The target is a bacterial RidA family protein.

Target sequence: MTERINISSGSPYEATVGYSRAVKVGSQVFVAGTTAPGVDAEEQAREIFERIGAGLEQAGASLSDVVRTRVFLVDIERDFDAVGAVHGEVFGEIRPACAFIGTAGLVAKDLLLEVEVDAIISE

Starting nanobody, numbered sequentially along the chain: QVQLVESGGGLVQAGGSLRLSCAVSGRTDDDDDYGWFRQAPGKEREFVATILYVGGFPLYADSVKGRFTISRDTAKNMVFLQMNSLKIEDTALYYCAVITIIIFDDPDPAKYVDYWGQGTQVTVSS

Modelled complex:
């Protein structure tokens, strides 16, 4: 049976919503949708990828293991260029399957984007 | 200037109930998130509950889930914490807070508090 590990963020919000920071199933790692503080989408994106990197590390993975990114933008017309540039800096050599998606909103005010990633740890 | 004034604390026997109130004044923006935190003697301040502007959705610490209920009355600029089935370990100074942003993967929500109230004491006796 493939082992499943739920990795906690330590956030007290986990109890009410019922979520994990990441879920590892064998070599597959699913990192929860991640947001971050920042004055604009570029700052939020840079911090998001740092937080995603930390979440992957807790699962024994790294950004180089990422095979899928999904980027949800509250204002895709305004923010795609800046967030796309950050994504390119982080993943320019890794080149995961990627989607950028416009959304009506996120769970809290002032959040401009949320990112989720899937990773597969290589043997 | 934003002010948060808590009331409703006091002495209560274990198993009892209390309702805390937080009067919010000085706000020009009604889309803030609000929360309750508490600090027992010799311990760090800990998260209790938050109520999101979006949908009025409540979030609770595991230790109070099912016993405490957070609510707000936007017309009166009030935030409430209904505390049922109180335990001795609920004894603490309870703070109302304005939360600037909710980050689900951060273990310390207090980092994102913009304004704190002065606190109201809740003491649970056996």
């Amino acid at each position: 049976m493939t082992e499943r590990i739920n990795i906690s963020s330590g956030s007290p919000y986990e109890a009410t919503v019922g979520y994990s920071r990441a879920v590892k199933v064998g070599s597959q790692v699913f990192v929860a949708g991640t947001t971050a503080p920042g004055v604009d989408a570029e700052e939020q994106a840079r911090e998001i990828f740092e937080r995603i990197g930390a979440g992957l590390e807790q699962a024994g993975a790294s950004l180089s293991d990422v095979v899928r990114t999904r980027v949800f933008l509250v204002d895709i017309e305004r923010d795609f260029d800046a967030v796309g540039a950050v994504h390119g800096e982080v993943f320019g050599e890794i080149r995961p399957a990627c989607a950028f998606i416009g959304t009506a909103g996120l769970v809290a005010k002032d959040l401009l984007l949320e990112v989720e990633v899937d990773a597969i740890i290589s043997e | 200037q934003v002010q948060l004034v808590e009331s409703g604390g006091g002495l209560v026997q274990a198993g009892g109930s209390l309702r805390l109130s937080c009067a919010v004044s000085g706000r020009t923006d009604d889309d803030d998130d609000y929360g309750w935190f508490r600090q027992a003697p010799g311990k760090e301040r800990e998260f209790v509950a938050t109520i999101l502007y979006v949908g009025g959705f409540p979030l609770y610490a595991d230790s109070v889930k099912g016993r405490f209920t957070i609510s707000r009355d936007t017309a009166k600029n009030m935030v409430f914490l209904q505390m049922n089935s109180l335990k001795i370990e609920d004894t603490a100074l309870y703070y109302c807070a304005v939360i600037t942003i909710i980050i689900f993967d951060d273990p310390d929500p207090a980092k994102y508090v913009d304004y704190w109230g002065q606190g109201t004491q809740v003491t649970v006796s056996s």

All structures and binding outcomes here are computed predictions, and none has been measured.

## Variant 1: D106W

Asp106 in the binder's CDR3 forms a salt bridge with target Arg51. With D106W, predicted binding drops sharply. The variant has no reliable pose, so its contacts cannot be read, but trading a small, complementary charge for a bulky ring is a plausible cause.

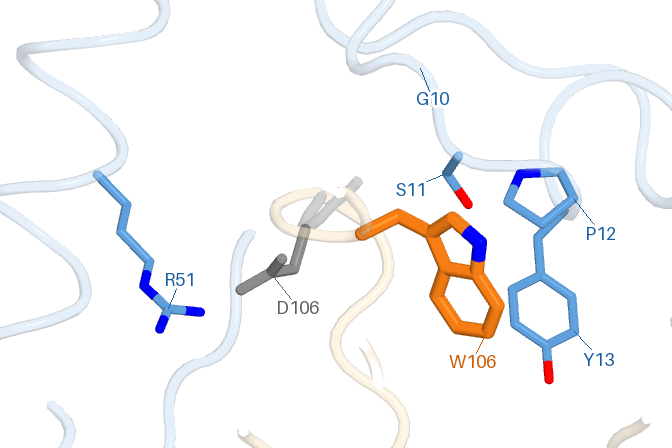
D106W near target Gly10, Ser11, Pro12, Tyr13 and Arg51, with the old side chain gray, the new one orange and target residues blue. The close-ups each come from a single predicted structure, whose polar contacts are dashed; a bond that most other predictions lack is treated as absent in the text.

## Variant 2: Y112E

Tyr112 in CDR3 hydrogen-bonds to target Arg51. Y112E is predicted to leave the binder holding the target less tightly. No dependable pose emerges. Glutamate could in principle pair with arginine, so the tyrosine's reach or ring may matter more here than charge.

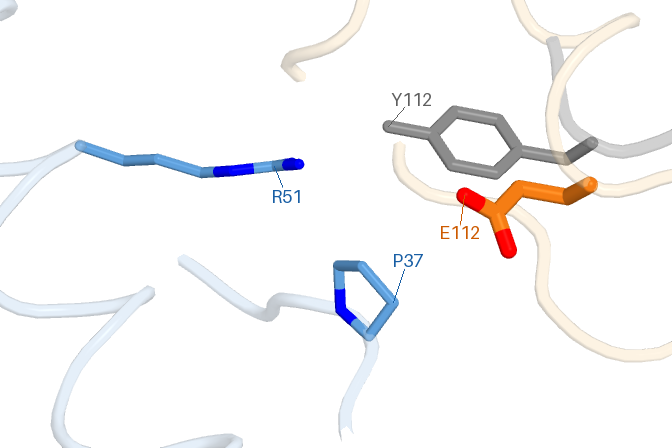
Y112E beside target Pro37 and Arg51.

## Variant 3: I101Y and D105H

In CDR3, Ile101 rests against target Leu111, while Asp105 lies along target Arg21 and forms salt bridges with it and Arg51. The variant carrying I101Y and D105H binds better in the model and becomes the parent.

Tyr101 contacts target Pro37, Asp110 and Leu111 and hydrogen-bonds to the Gly38 backbone. His105 gives up the salt bridges, fits against target Tyr19, Arg21 and Ala32, and bonds to the Gly33 backbone. Binder Tyr112 also reaches target Pro37. Broader packing and backbone bonds probably outweigh the lost charge pairs, though neither mutation can be credited alone.

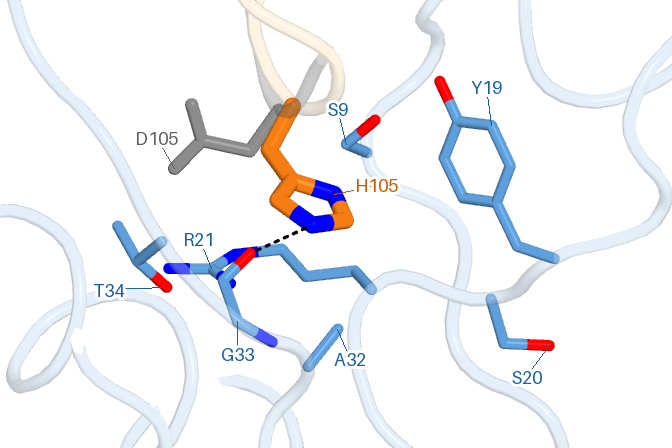
D105H among target Ser9, Tyr19, Ser20, Arg21, Ala32, Gly33 and Thr34.

## Variant 4: T100K

Thr100 in CDR3 only grazes target Asp110. Computed binding after T100K is better than the parent's, and the mutation is kept. The lysine also just brushes Asp110, so direct contacts do not explain the gain. Longer-range attraction between the opposite charges may contribute.

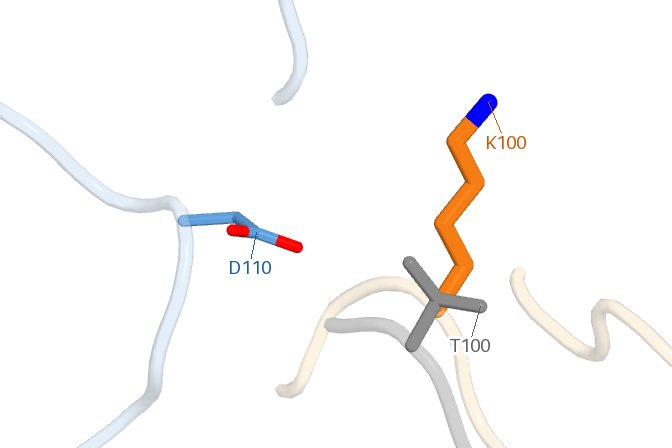
T100K beside target Asp110.

## Variant 5: Y53H

Tyr53 in CDR2 has no consistent contact with the target. Introducing Y53H keeps predicted affinity about the same, and the parent stays. The histidine lies against target Lys109, a contact that apparently adds little.

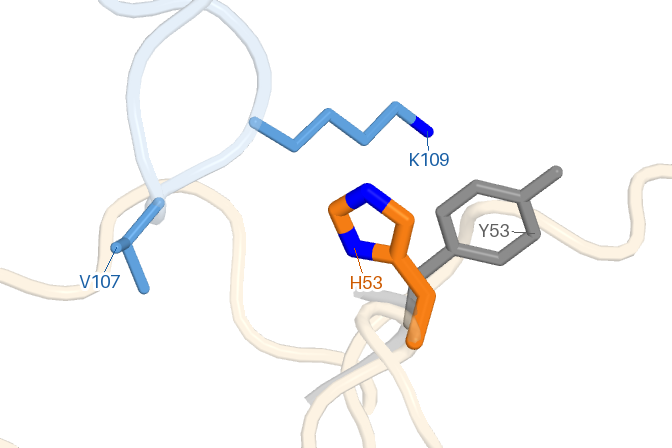
Y53H near target Val107 and Lys109.

## Variant 6: D106Y

The parent's Asp106 still pairs with target Arg51. With D106Y, the modelled binder underperforms the parent. The tyrosine merely skims target Ser9, Ser11, Pro12 and Arg51. As with tryptophan, an aromatic ring seems to offer too little in return for the salt bridge.

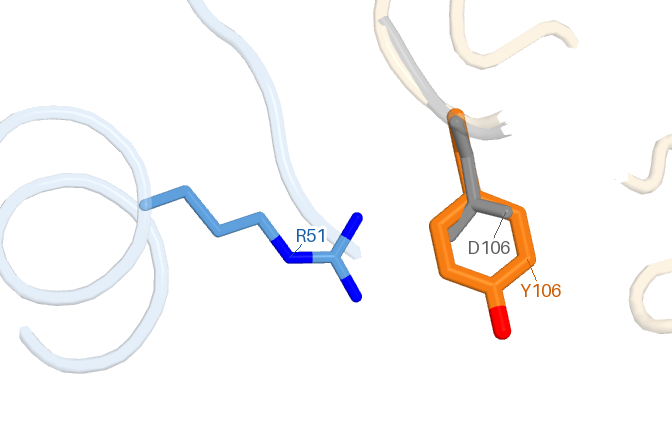
D106Y beside target Arg51.

## Variant 7: D33N

Asp33 in CDR1 makes glancing contact with target Ala108 and Lys109. With D33N, predicted binding goes up, and this variant becomes the parent.

Asn33 hydrogen-bonds to the backbone of target Val107. Its amide can donate a hydrogen bond, which a charged aspartate cannot, and that likely suits this loop. In CDR3, Lys100 now settles against target Asp110, the Phe104 backbone bonds to target Ser9, and His105 bonds to target Arg51, so some benefit may be indirect.

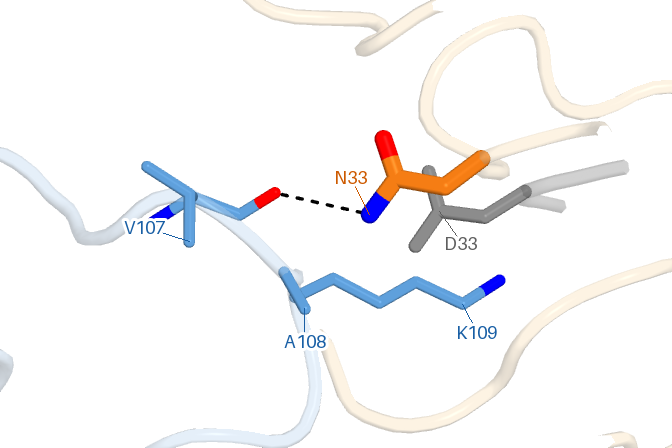
D33N with target Val107, Ala108 and Lys109.

## Variant 8: L59P and Y112Q

Leu59 in CDR2 sits against target Tyr13 and Thr16, while binder Tyr112 touches target Pro37 and bonds to Arg51. Together, L59P and Y112Q are expected to leave binding far weaker.

Pro59 keeps the leucine's partners, but Gln112 loses the tyrosine's and only grazes target Tyr13. Binder Asp29 and Asp32 lose their salt bridges to target Lys109, although binder Thr50 and Tyr53 gain contacts. Removing Tyr112 is a likely cost, given Y112E, and proline may also strain the backbone.

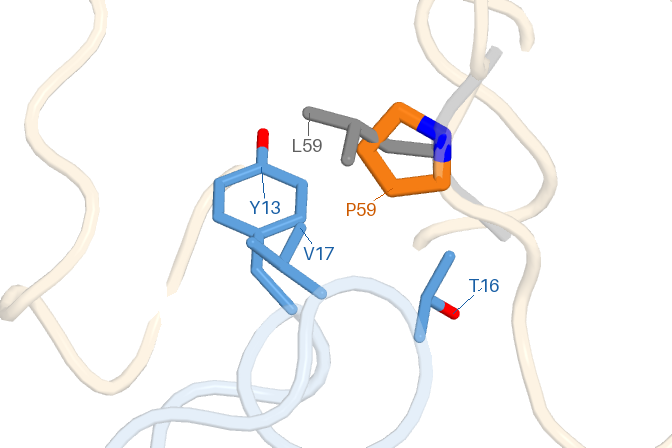
L59P against target Tyr13, Thr16 and Val17.

## Variant 9: Y53H

In the current parent, Tyr53 lightly touches target Leu106, Val107 and Lys109. The Y53H variant is predicted to bind about equally and is not adopted. Histidine brushes the same residues plus Ala108, suggesting that either ring is peripheral to the interface.

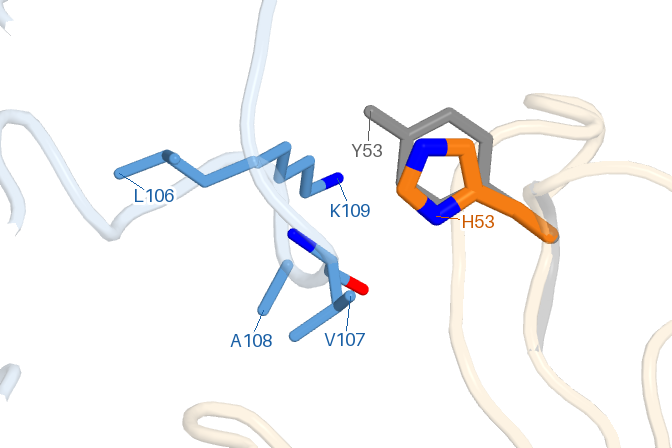
Y53H near target Leu106, Val107, Ala108 and Lys109.

## Variant 10: D31M and Y101I

Asp31 in CDR1 forms a salt bridge with target Lys109. Binder Tyr101 contacts target Pro37, Asp110 and Leu111 and bonds to the Gly38 backbone. Computed binding after D31M and Y101I is far worse than the parent's.

Met31 scarcely reaches Lys109, and Ile101 keeps the packing but has no hydroxyl for the hydrogen bond. The CDR3 contacts that arrived with D33N also vanish, despite new packing by binder Val54 and His105. Lost polar interactions probably explain the drop, but each mutation's share is unknown.

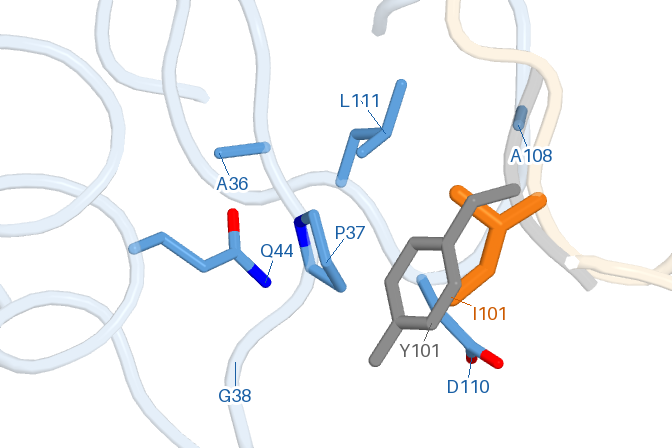
Y101I among target Ala36, Pro37, Gly38, Gln44, Ala108, Asp110 and Leu111.

## Variant 11: D29E and L59Q

Asp29 in CDR1 pairs with target Lys109, and binder Leu59 rests on target Tyr13 and Thr16. Introducing D29E and L59Q lowers predicted affinity.

Both new residues keep those partners, but binder Lys65 loses its bond to the target Ala15 backbone, and binder Asp106 its bridge to target Arg51. Polar glutamine may suit the Tyr13 surface less well than leucine, although the longer acid at 29 could also be responsible.

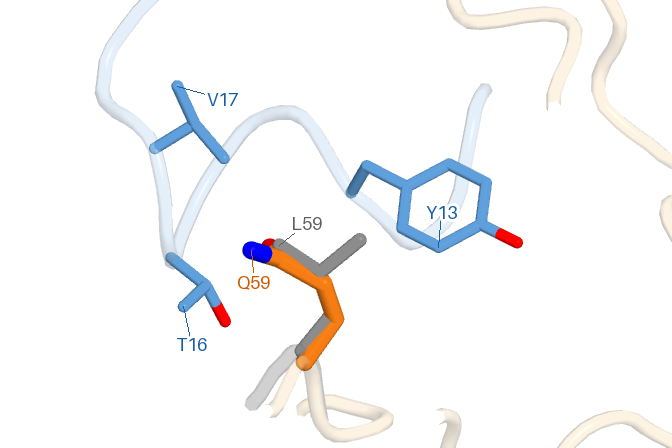
L59Q against target Tyr13, Thr16 and Val17.

## Variant 12: I103Y

Ile103 in CDR3 fits against target Thr35 and Ala36. With I103Y, the binder falls short of the parent in predicted binding. Tyrosine extends to target Pro37 and Leu111, yet binder Asp29 and Asp32 lose their salt bridges to target Lys109. The larger ring may shift the binder, gaining local contact at CDR1's expense.

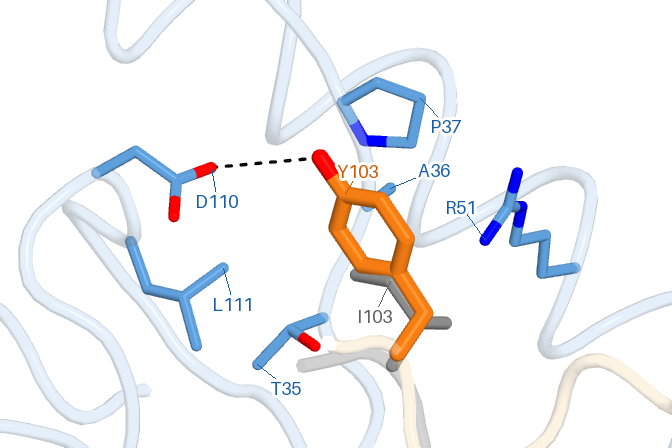
I103Y with target Thr35, Ala36, Pro37, Arg51, Asp110 and Leu111.

## Variant 13: G56D and L59F

In CDR2, Gly56 has no lasting target contact, and Leu59 lies on target Tyr13 and Thr16. With G56D and L59F, modelled binding rises, and both pass into the parent.

Asp56 finds no steady partner, whereas Phe59 adds target Val17 to the leucine's contacts, and binder Thr50 hydrogen-bonds to target Tyr13. Binder Tyr60 and Lys65 lose hydrogen bonds to target Thr16 and Ala15, and binder Asp106 loses its salt bridge. Fuller hydrophobic packing plausibly compensates, but the effect of L59F is not isolated.

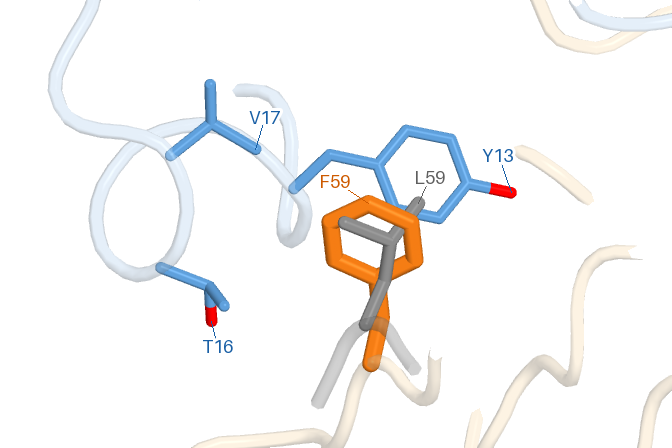
L59F against target Tyr13, Thr16 and Val17.

## Variant 14: N33L

Binder Asn33 hydrogen-bonds to the backbone of target Val107. N33L is predicted to loosen binding. Leucine touches target Ala108 but cannot make that bond. Binder Thr50 also loses its bond to target Tyr13, and binder Lys100 its packing with target Asp110. Taken with D33N, this suggests that the position favors a neutral hydrogen-bond donor.

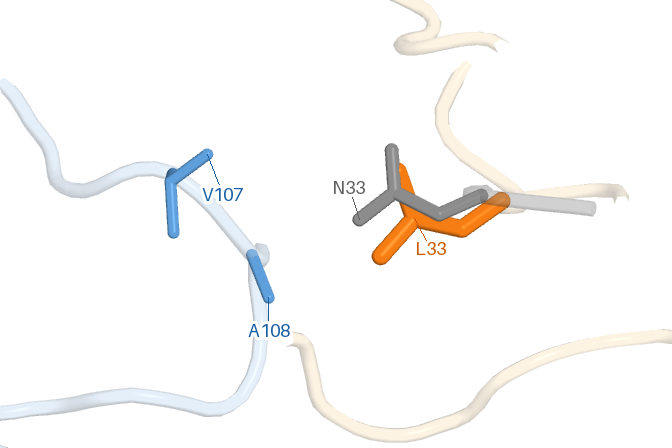
N33L beside target Val107 and Ala108.

## Variant 15: P58H and H105S

Pro58 in CDR2 skims target Thr16. Binder His105 lies against target Arg21 and Arg51, hydrogen-bonding to the latter. The variant with P58H and H105S binds worse in the model.

His58 remains marginal, and Ser105 retains only Arg21, although binder Asp106 regains its bridge to Arg51. Serine may be too short to span the arginines, but a cost from replacing the proline cannot be excluded.

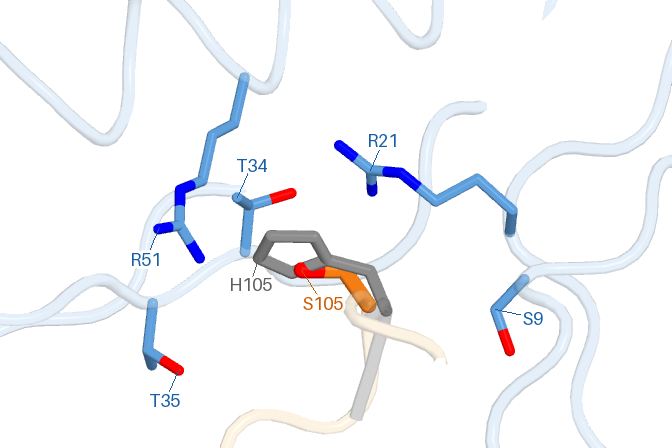
H105S among target Ser9, Arg21, Thr34, Thr35 and Arg51.

## Variant 16: H105N

The parent's His105 engages target Arg21 and Arg51. Predicted binding after H105N is on par with the parent's, and histidine stays. Asparagine preserves the Arg21 contact and the Arg51 hydrogen bond, and adds a bond to the target Thr35 backbone. A polar group that reaches Arg51 thus seems more important than the ring.

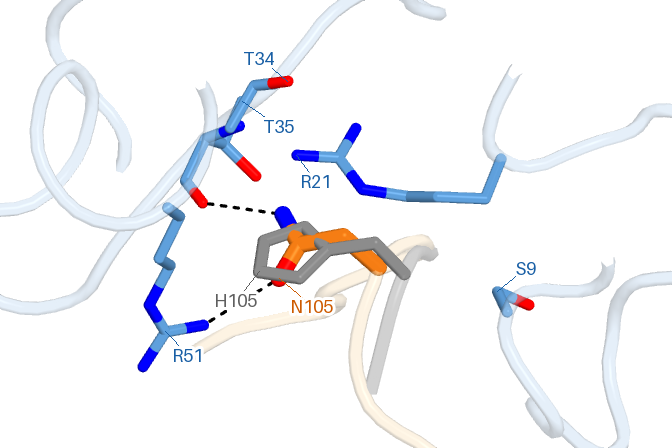
H105N among target Ser9, Arg21, Thr34, Thr35 and Arg51.

## Variant 17: K100Y and I103F

Binder Lys100 now forms a salt bridge with target Asp110, and binder Ile103 sits on target Thr35 and Ala36. Introducing K100Y and I103F greatly lowers computed affinity.

Tyr100 only grazes target Ala108, Lys109 and Asp110, while Phe103 spreads onto target Pro37 and Leu111. In CDR1, Asp32 loses its bridge to target Lys109, and Asn33 its bond to target Val107. This echoes I103Y, and the lost charge pair at 100 probably adds to the cost, though the effects cannot be separated.

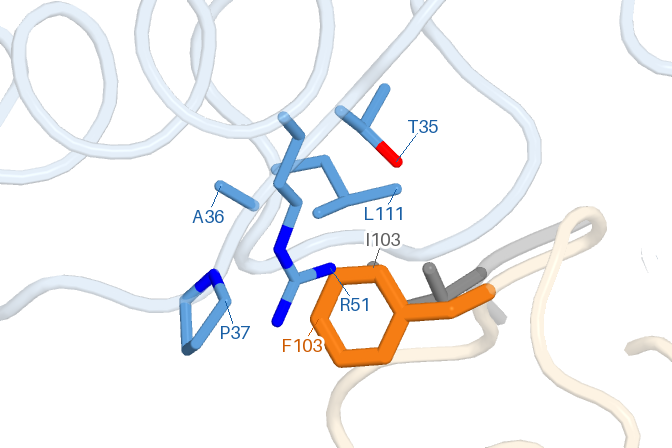
I103F with target Thr35, Ala36, Pro37, Arg51 and Leu111.

## The best design and what the target favors

Variant 13 is the best design, with predicted binding far better than the starting nanobody's. It carries D33N, G56D, L59F, T100K, I101Y and D105H.

Final sequence: QVQLVESGGGLVQAGGSLRLSCAVSGRTDDDDNYGWFRQAPGKEREFVATILYVGDFPFYADSVKGRFTISRDTAKNMVFLQMNSLKIEDTALYYCAVIKYIIFHDPDPAKYVDYWGQGTQVTVSS

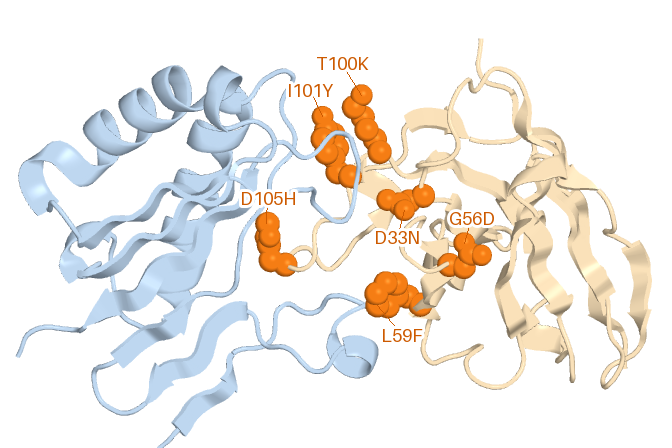
The final complex, with the target pale blue, the binder pale orange and side chains that differ from the start as orange spheres.

The predictions favor an interface centered on CDR3: a positive charge at 100 facing target Asp110, tyrosine at 101 reaching the target Gly38 backbone, and compact isoleucine at 103. Target Arg51 is well served by histidine or asparagine at 105 and tyrosine at 112. Binder Phe47, Ile102, Phe104 and Pro109 surround target Tyr13, but no mutation tests their importance. Phenylalanine at 59 appears to suit the same patch, though it is only assessed alongside G56D.

In CDR1, the predictions favor acids at 29, 31 and 32 around target Lys109, and asparagine at 33 for the target Val107 backbone. They disfavor aromatic rings at 103 and 106 and shorter polar residues at 112. On the less certain evidence of paired mutations, they also disfavor proline or glutamine at 59 and serine at 105. Above all, they argue against extra bulk in CDR3 that costs CDR1 its polar contacts with the target.